A nanobody against a Streptomyces helix-turn-helix protein

The surface covered by the nanobody joined a largely charged face of one helix to a neighbouring stretch of loops and short helical segments. It belonged to a helix-turn-helix domain-containing protein from Streptomyces. All structures and binding effects described here were model predictions, and experiments might show something different.

The target sequence, possibly one domain of the protein, was: MLRDDPEIIKKRRELGERIGDLRAAAHHTQDSLCNATGISRSQLQRIEAGEADIRYSELLAIASAVNAEVSALGIIWPPTAR

The starting nanobody was: QVQLQESGGGLVQAGGSLRLSCAASGSIFSIILTDWDRQAPGKQRELVATIFSSGGTSYADSVKGRFTISRDNAKNTVYLQMNSLKPEDTAVYYCNAALKLRGEPIRLYWGQGTQVTVSS

Co-folded model of the target and the binder:
Amino acid sequence: MLRDDPEIIKKRRELGERIGDLRAAAHHTQDSLCNATGISRSQLQRIEAGEADIRYSELLAIASAVNAEVSALGIIWPPTAR
Amino acid sequence: QVQLQESGGGLVQAGGSLRLSCAASGSIFSIILTDWDRQAPGKQRELVATIFSSGGTSYADSVKGRFTISRDNAKNTVYLQMNSLKPEDTAVYYCNAALKLRGEPIRLYWGQGTQVTVSS
């Protein structure tokens, strides 16, 4: 199962940490980011803790609210070596 | 134009130390966060260490206790101090940074990489 895959769990946690950092750097609390994006407080907490698969719409809304390109959230991994 | 440049790689004996530098050149407003990744021949690129905008740090399990990431904001430079090096640490090391430029969205930038070779 994808949710039980150790590599997927690791990647989800890494993304969540980056989202929290960019939120804080943009001077948002979790509450203010929820207000700006429409994401529920519980969902944002799970996203930042790496406990939820973020929806693409949530990713775009967060990127917009923090004035960042999506790549800055760290969800864009460098191309793998062949 | 903004560029990241890694330096400080080289050949070192097992048990030795190296300090890698990642210097941002150009007009930047701030460094938001910086990663060090590495890629050994035939392996997938892996995240080694991150320093966040808060100054908080995170490390891969394989390097905890041996590597330290740090930042000098006055020099727009992030460092990776690598101690107790092992042959398994042999790789090209890359820095990636989310940088804020004046009047622009935060973007991710990549360096060209620096080779670290650890011999037994």

Numbering ran sequentially along each chain, not by an antibody scheme, and residues below are the binder's unless marked as the target's. Along the helix, Ile32, Leu33 and Asp35 of CDR1, framework Leu47, and Phe52 and Ser53 of CDR2 covered the face from target Glu14 to Ala25. CDR3 lay along target Asn67 to Ser71, while framework Arg45 and Trp110 rested on target Pro78. Each variant was made from the reference, the best design up to that point, and compared with it.

Ile106Val shortened a CDR3 residue whose side chain lay against target Leu22 and Ala68 and whose backbone hydrogen-bonded to that of target Asn67 and Glu69. Predicted affinity went sharply down. The variant could not be placed reliably on the target, suggesting that even one carbon fewer left this hydrophobic site underfilled.

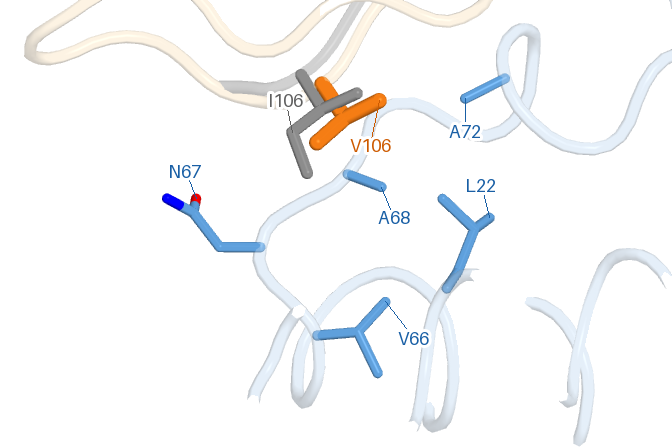
Ile106Val, with the old side chain in gray, the new one in orange, and target residues including Leu22 and Ala68 in blue. In every panel, a dashed line is a polar contact in that particular model; the text counts only contacts that most of the models share.

Ile106Leu kept the size of the side chain facing target Leu22 and Ala68 but moved its branch outward. The computed verdict was a heavy loss, and no dependable binding mode emerged. Shape therefore seemed to matter as well as volume, perhaps because isoleucine's β-branch favors the extended backbone needed to pair with the target.

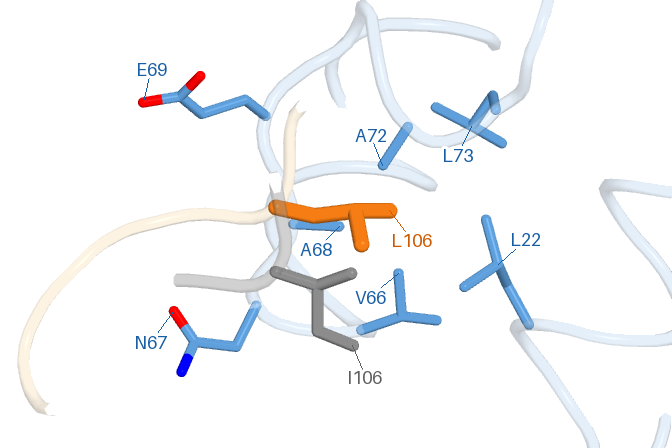
Ile106Leu overlaid on the reference pose, near target Leu22, Ala68 and Ala72.

Phe52Leu/Pro105Ile replaced the CDR2 ring lying over target Glu17 and Asp21 and the CDR3 proline resting on target Ala68. The variant was predicted to perform far worse than the reference. Its position on the target was uncertain, and this comparison alone could not separate the two changes.

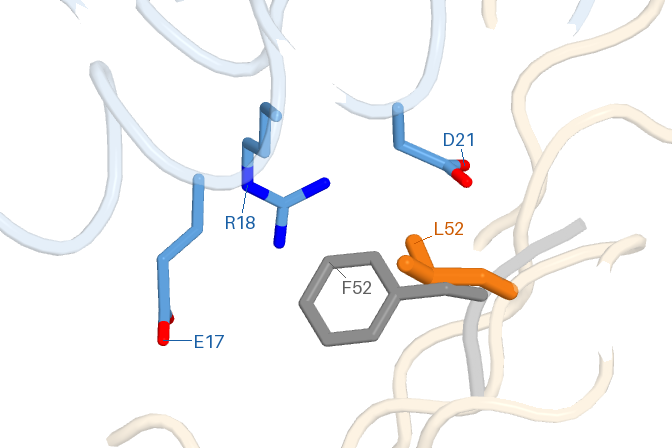
Phe52Leu overlaid on the reference pose, with target Glu17, Arg18 and Asp21.

Ser58Thr added a methyl group to a CDR2 residue that only grazed target Glu17. Predicted affinity stayed about level, and the change was not kept. Threonine made the same faint contact, as might be expected at the rim of an interface.

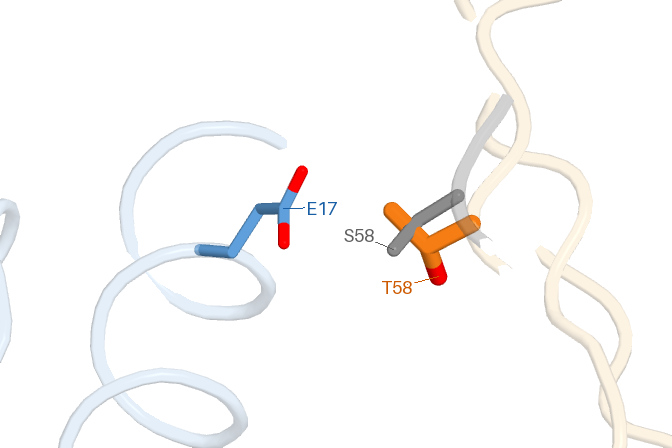
Ser58Thr beside target Glu17.

Leu33Pro/Ser58Pro/Glu104Trp/Arg107Phe altered all three CDRs. Leu33 had leaned on target Arg18 and Arg107 had formed a salt bridge with target Glu69, while Ser58 and Glu104 brushed target Glu17 and Asn67, respectively. The modelled result was a large loss, with no trustworthy complex. Removing the positive charge or constraining the backbone with prolines could each have contributed.

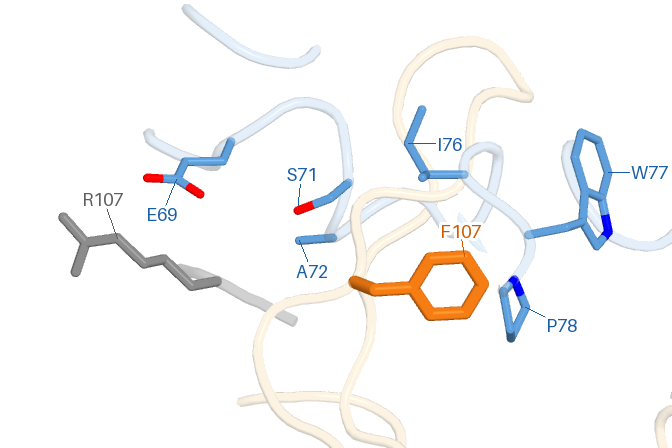
Arg107Phe overlaid on the reference pose, near target Glu69, Ser71 and Trp77.

Asp35Phe/Thr50Ser changed two neighbours of target Arg18: Asp35 formed a salt bridge with it, and Thr50 of CDR2 just reached it. In the prediction this variant fared much worse than the reference and had no well-defined pose. Exchanging the arginine's counter-charge for a bulky ring was the likelier cause, although that change was not tested alone.

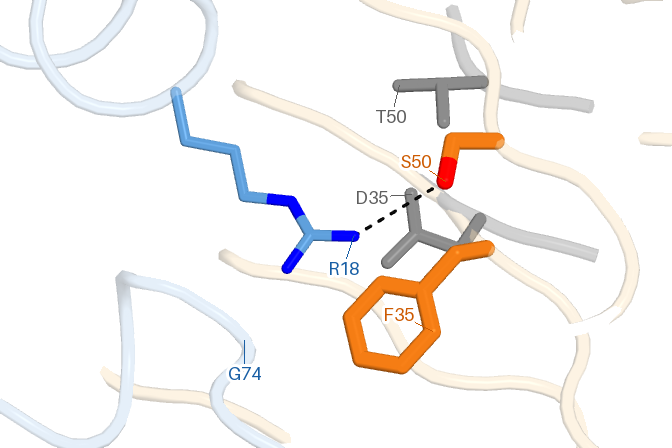
Asp35Phe/Thr50Ser with target Arg18 and Gly74.

Ala98Phe/Arg107Tyr put aromatic rings into CDR3, where Ala98 had lightly touched target Ala72 and Arg107 had paired with target Glu69. Expected affinity fell steeply, and the new contacts could not be assigned. Crowding at position 98 and the missing salt bridge were both plausible reasons.

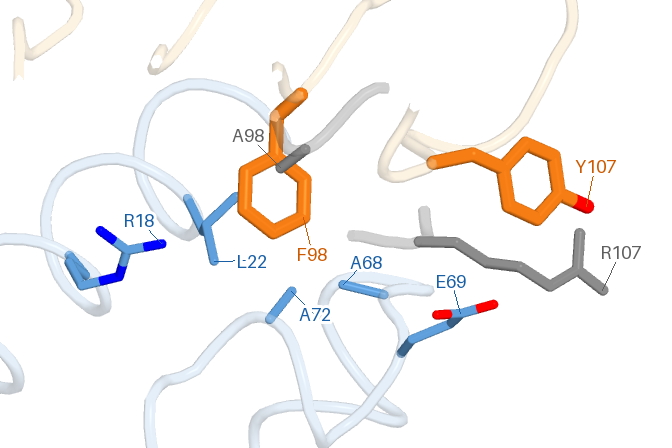
Ala98Phe/Arg107Tyr near target Arg18, Glu69 and Ala72.

Pro105Ile, this time alone, replaced the proline against target Ala68. It was judged a large predicted loss, again without a reliable pose. This change was thus sufficient to account for the result of Phe52Leu/Pro105Ile, leaving the effect of Phe52Leu unknown. A β-branched side chain may have fitted poorly at this point in the loop.

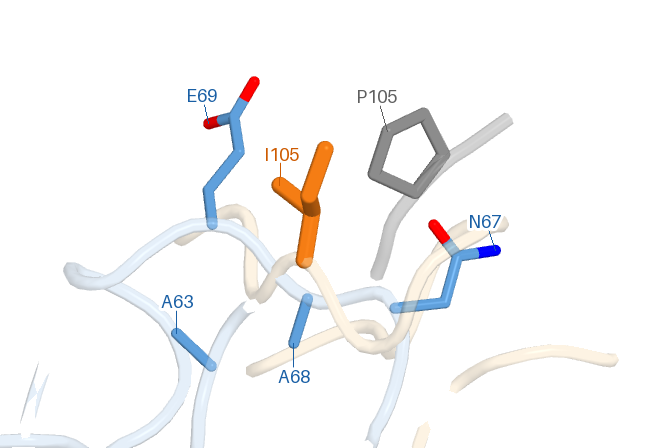
Pro105Ile overlaid on the reference pose, near target Asn67, Ala68 and Glu69.

Ile106Phe brought a ring into the contact with target Leu22 and Ala68. Modelled binding was far poorer than for the reference, which was still the starting design. No convincing complex formed, possibly because the ring could not fit while the two backbones stayed paired.

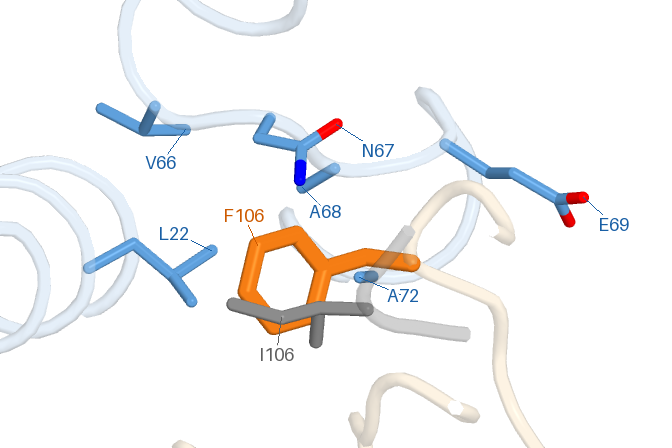
Ile106Phe overlaid on the reference pose, near target Leu22, Val66 and Ala68.

Leu99Ile/Leu108Gly changed two CDR3 leucines, the first without lasting target contact and the second lying against target Ser71. Predicted affinity went up, and the variant became the reference. Gly108 hydrogen-bonded to target Ser71 through its backbone, Asn96 gained a hydrogen bond to target Arg18, Pro105 reached target Glu69, and Ile106 reached target Ala72. Removing the side chain at 108 may have let the loop settle closer, though an indirect contribution from Ile99 could not be excluded.

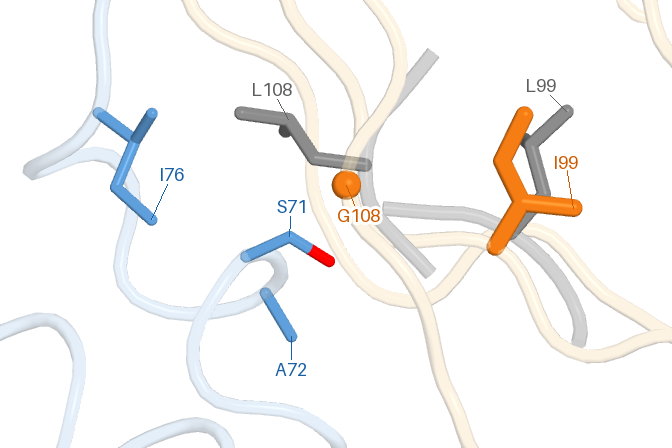
Leu99Ile/Leu108Gly with target Ser71, Ala72 and Ile76.

Ile106His replaced the isoleucine now nestled among target Leu22, Ala68 and Ala72. The computed verdict was a severe loss, with no settled placement. A polar, flat ring probably suited these nonpolar neighbours poorly, consistent with the narrow shape preference suggested by valine, leucine and phenylalanine.

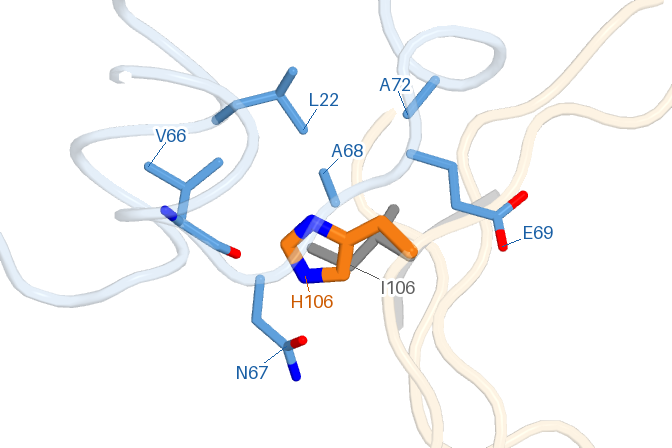
Ile106His overlaid on the reference pose, near target Leu22, Ala68 and Ala72.

Glu104Gly removed a CDR3 side chain at a position that only skimmed target Asn67. The variant was predicted to outperform the reference and took its place. Gly104 touched the target just as lightly; elsewhere, Leu33 gained contact with target Leu22, while Pro105 drew away from target Ala68 and Ile106 from target Ala72. These contacts did not explain the gain, although glycine may have eased the turn of the loop.

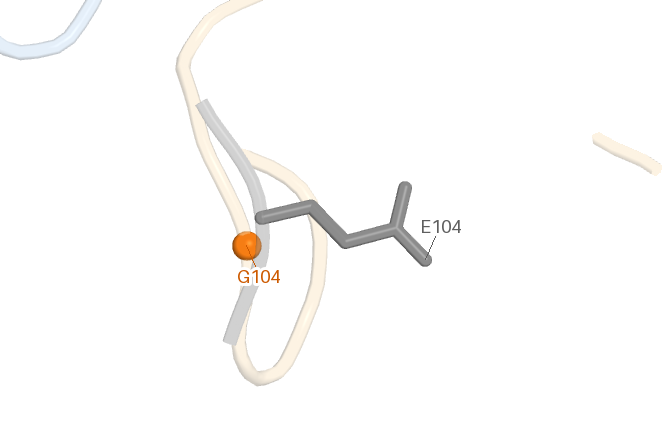
Glu104Gly, with no target residue near enough to be drawn.

Ala98Ser/Gly104Pro added a hydroxyl to the alanine now seated on target Ala72 and stiffened the loop beside target Asn67. Predicted affinity dropped sharply. Ser98 kept its packing and hydrogen-bonded to the backbone of target Ala72, and some nonpolar contacts appeared elsewhere, but Pro104 made no lasting contact. Leu33 left target Leu22, and the hydrogen bonds from Asn96 to target Arg18 and from Trp110 to the backbone of target Ile76 disappeared. The new bond apparently could not offset this wider rearrangement.

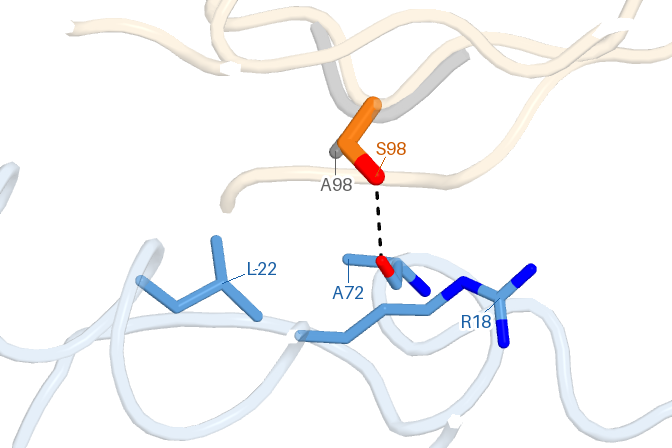
Ala98Ser with target Arg18, Leu22 and Ala72.

Ile32Val trimmed a CDR1 residue that by then sat only loosely against target Asp21, Leu22 and Ala25. The modelled verdict was neutral, and isoleucine stayed. Valine made the same light contacts, so the extra carbon seemed to contribute little.

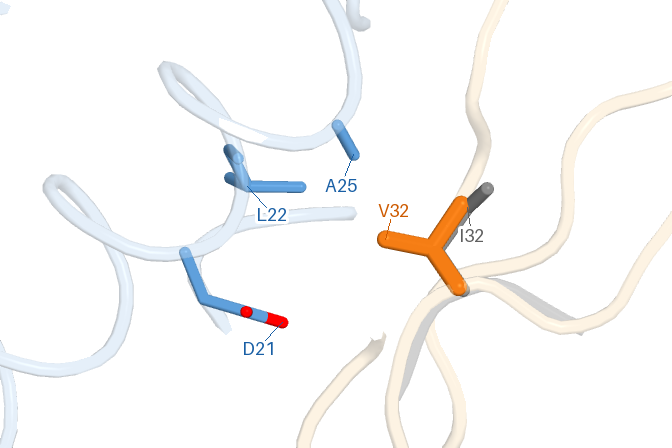
Ile32Val with target Asp21, Leu22 and Ala25.

Ser54Asn/Gly108Leu enlarged a CDR2 serine that grazed target Asp21 and restored leucine where glycine had bonded to target Ser71. The variant was computed to bind far less well than the reference. The nanobody shifted, leaving Asn54 without steady contact and placing Leu108 against target Gly38, Ser57, Glu58 and Ala61, with a backbone hydrogen bond to target Thr37. Contacts of Leu33, Asn96 and Ala98 with the original site were lost. This fitted a preference for glycine at 108 without proving it.

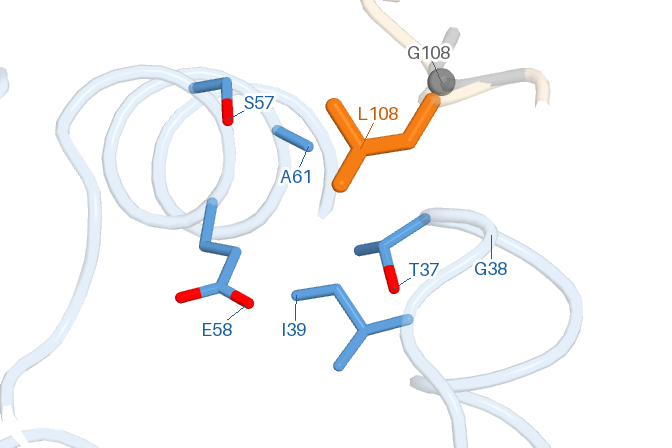
Gly108Leu, with the reference binder overlaid on the variant's pose, near target Thr37, Gly38 and Glu58.

Leu33Gln/Asp35Tyr/Phe52Leu/Gly108Leu altered the leucine spanning target Arg18, Asp21 and Leu22, the aspartate paired with target Arg18, the ring over target Glu17 and Asp21, and the glycine at target Ser71. Expected affinity went far down, and no credible pose was found. As with Asp35Phe/Thr50Ser, the charge opposite target Arg18 was gone, but any of the changes could have shared the blame.

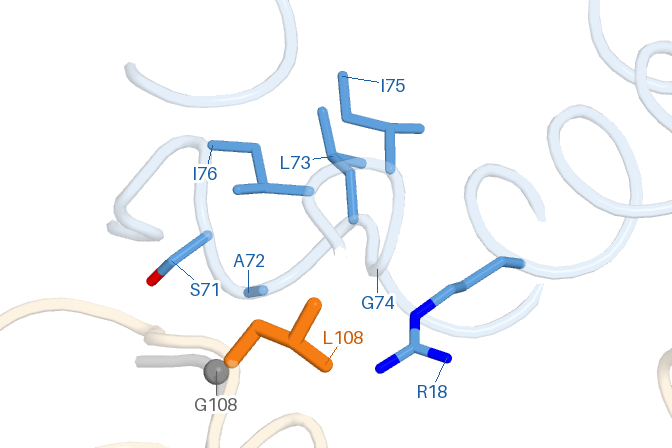
Gly108Leu overlaid on the reference pose, near target Ser71, Ala72 and Ile76.

Ile32Leu/Thr50Ser/Phe52Ser/Pro105Leu involved both parts of the site. Ile32 had lain loosely near target Ala25, Thr50 had no persistent contact, Phe52 covered target Glu17 and Asp21, and Pro105 met target Asn67 and Glu69. The predicted verdict was a gain, and all four changes were carried forward. Leu32 settled on target Ala25, Ser50 brushed target Glu17, and Ser52 still met target Asp21, although Ser53 lost its hydrogen bonds to that aspartate. Leu105 lay against target Ala68 and Glu69, and the backbone of Gly104 bonded to target Asn67. Better seating of CDR1 and CDR3 may have outweighed the losses in CDR2. No change could be credited alone, but neither Phe52 nor Pro105 was indispensable in this setting.

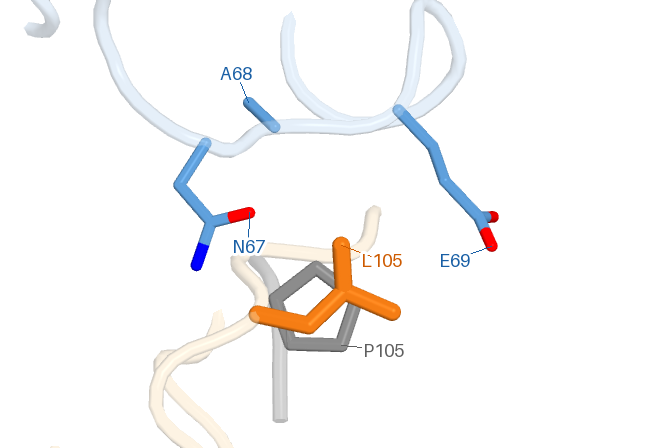
Pro105Leu with target Asn67, Ala68 and Glu69.

Leu33Met/Ser53Thr/Ser58Asn/Ala98Gly replaced the leucine on target Arg18, Asp21 and Leu22, the serines grazing target Ala25 and Glu17, and the alanine on target Ala72. The variant was predicted to perform worse than the reference and was set aside. Thr53 and the backbone of Met33 hydrogen-bonded to target Asp21, and Asn58 to target Glu17. However, Met33 exchanged target Leu22 for target Glu17, Gly98 gave up the packing on target Ala72, Ser52 left target Asp21, and Arg45 lost a backbone hydrogen bond to target Lys11. Surface hydrogen bonds compete with water and may not have repaid the lost nonpolar contact.

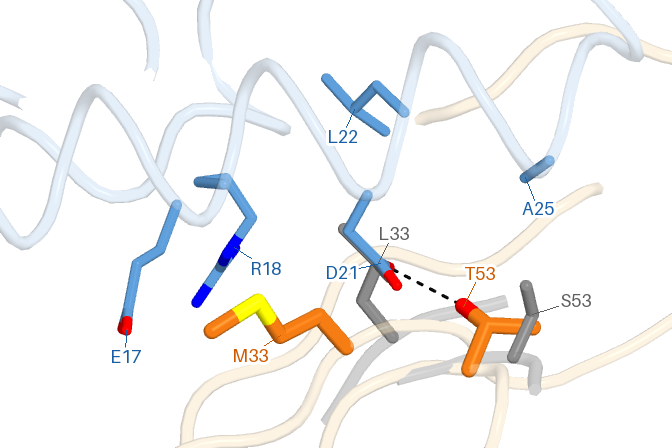
Leu33Met/Ser53Thr near target Glu17, Arg18, Asp21 and Leu22.

The best design overall carried Ile32Leu/Thr50Ser/Phe52Ser/Leu99Ile/Glu104Gly/Pro105Leu/Leu108Gly. It was predicted to bind far better than the starting nanobody, and its interface was modelled with confidence. Its sequence was: QVQLQESGGGLVQAGGSLRLSCAASGSIFSILLTDWDRQAPGKQRELVASISSSGGTSYADSVKGRFTISRDNAKNTVYLQMNSLKPEDTAVYYCNAAIKLRGGLIRGYWGQGTQVTVSS

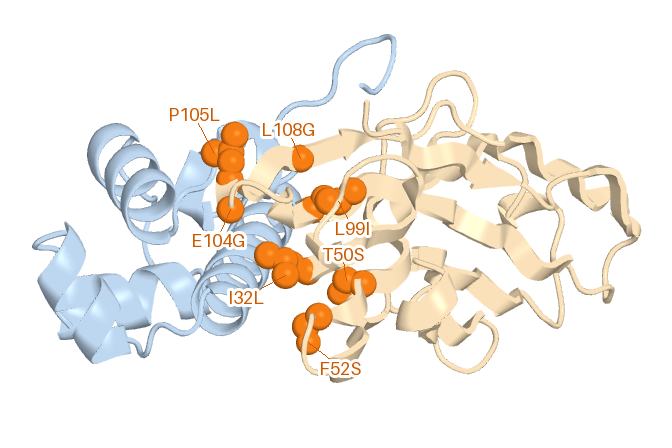
The final complex, with the target in pale blue, the binder in pale orange, and side chains differing from the start as orange spheres.

Taken together, the predictions favored a CDR3 whose backbone paired with target Asn67 and Glu69, anchored by isoleucine at 106 against target Leu22 and Ala68. Around that anchor they favored glycine at 104 and, on the evidence of combined changes, leucine at 105, arginine at 107 opposite target Glu69, glycine at 108 beside target Ser71, and a small nonpolar residue at 98 on target Ala72. On the helix, the preferred design met target Arg18 with acidic Asp35 and polar Asn96, and covered target Ala25 and Leu22 with leucines at 32 and 33. Framework Gln39, Arg45, Tyr94 and Trp110 gathered around target Trp77 but were never varied.

The predictions tolerated conservative changes at 32 and 58, and a small side chain at 52 in combination. They weighed against every replacement tried for Ile106 and against isoleucine at 105. Less directly, they disfavored replacing either salt-bridging residue with an aromatic one, stiffening position 104, restoring bulk at 108, or trading nonpolar packing for additional surface hydrogen bonds.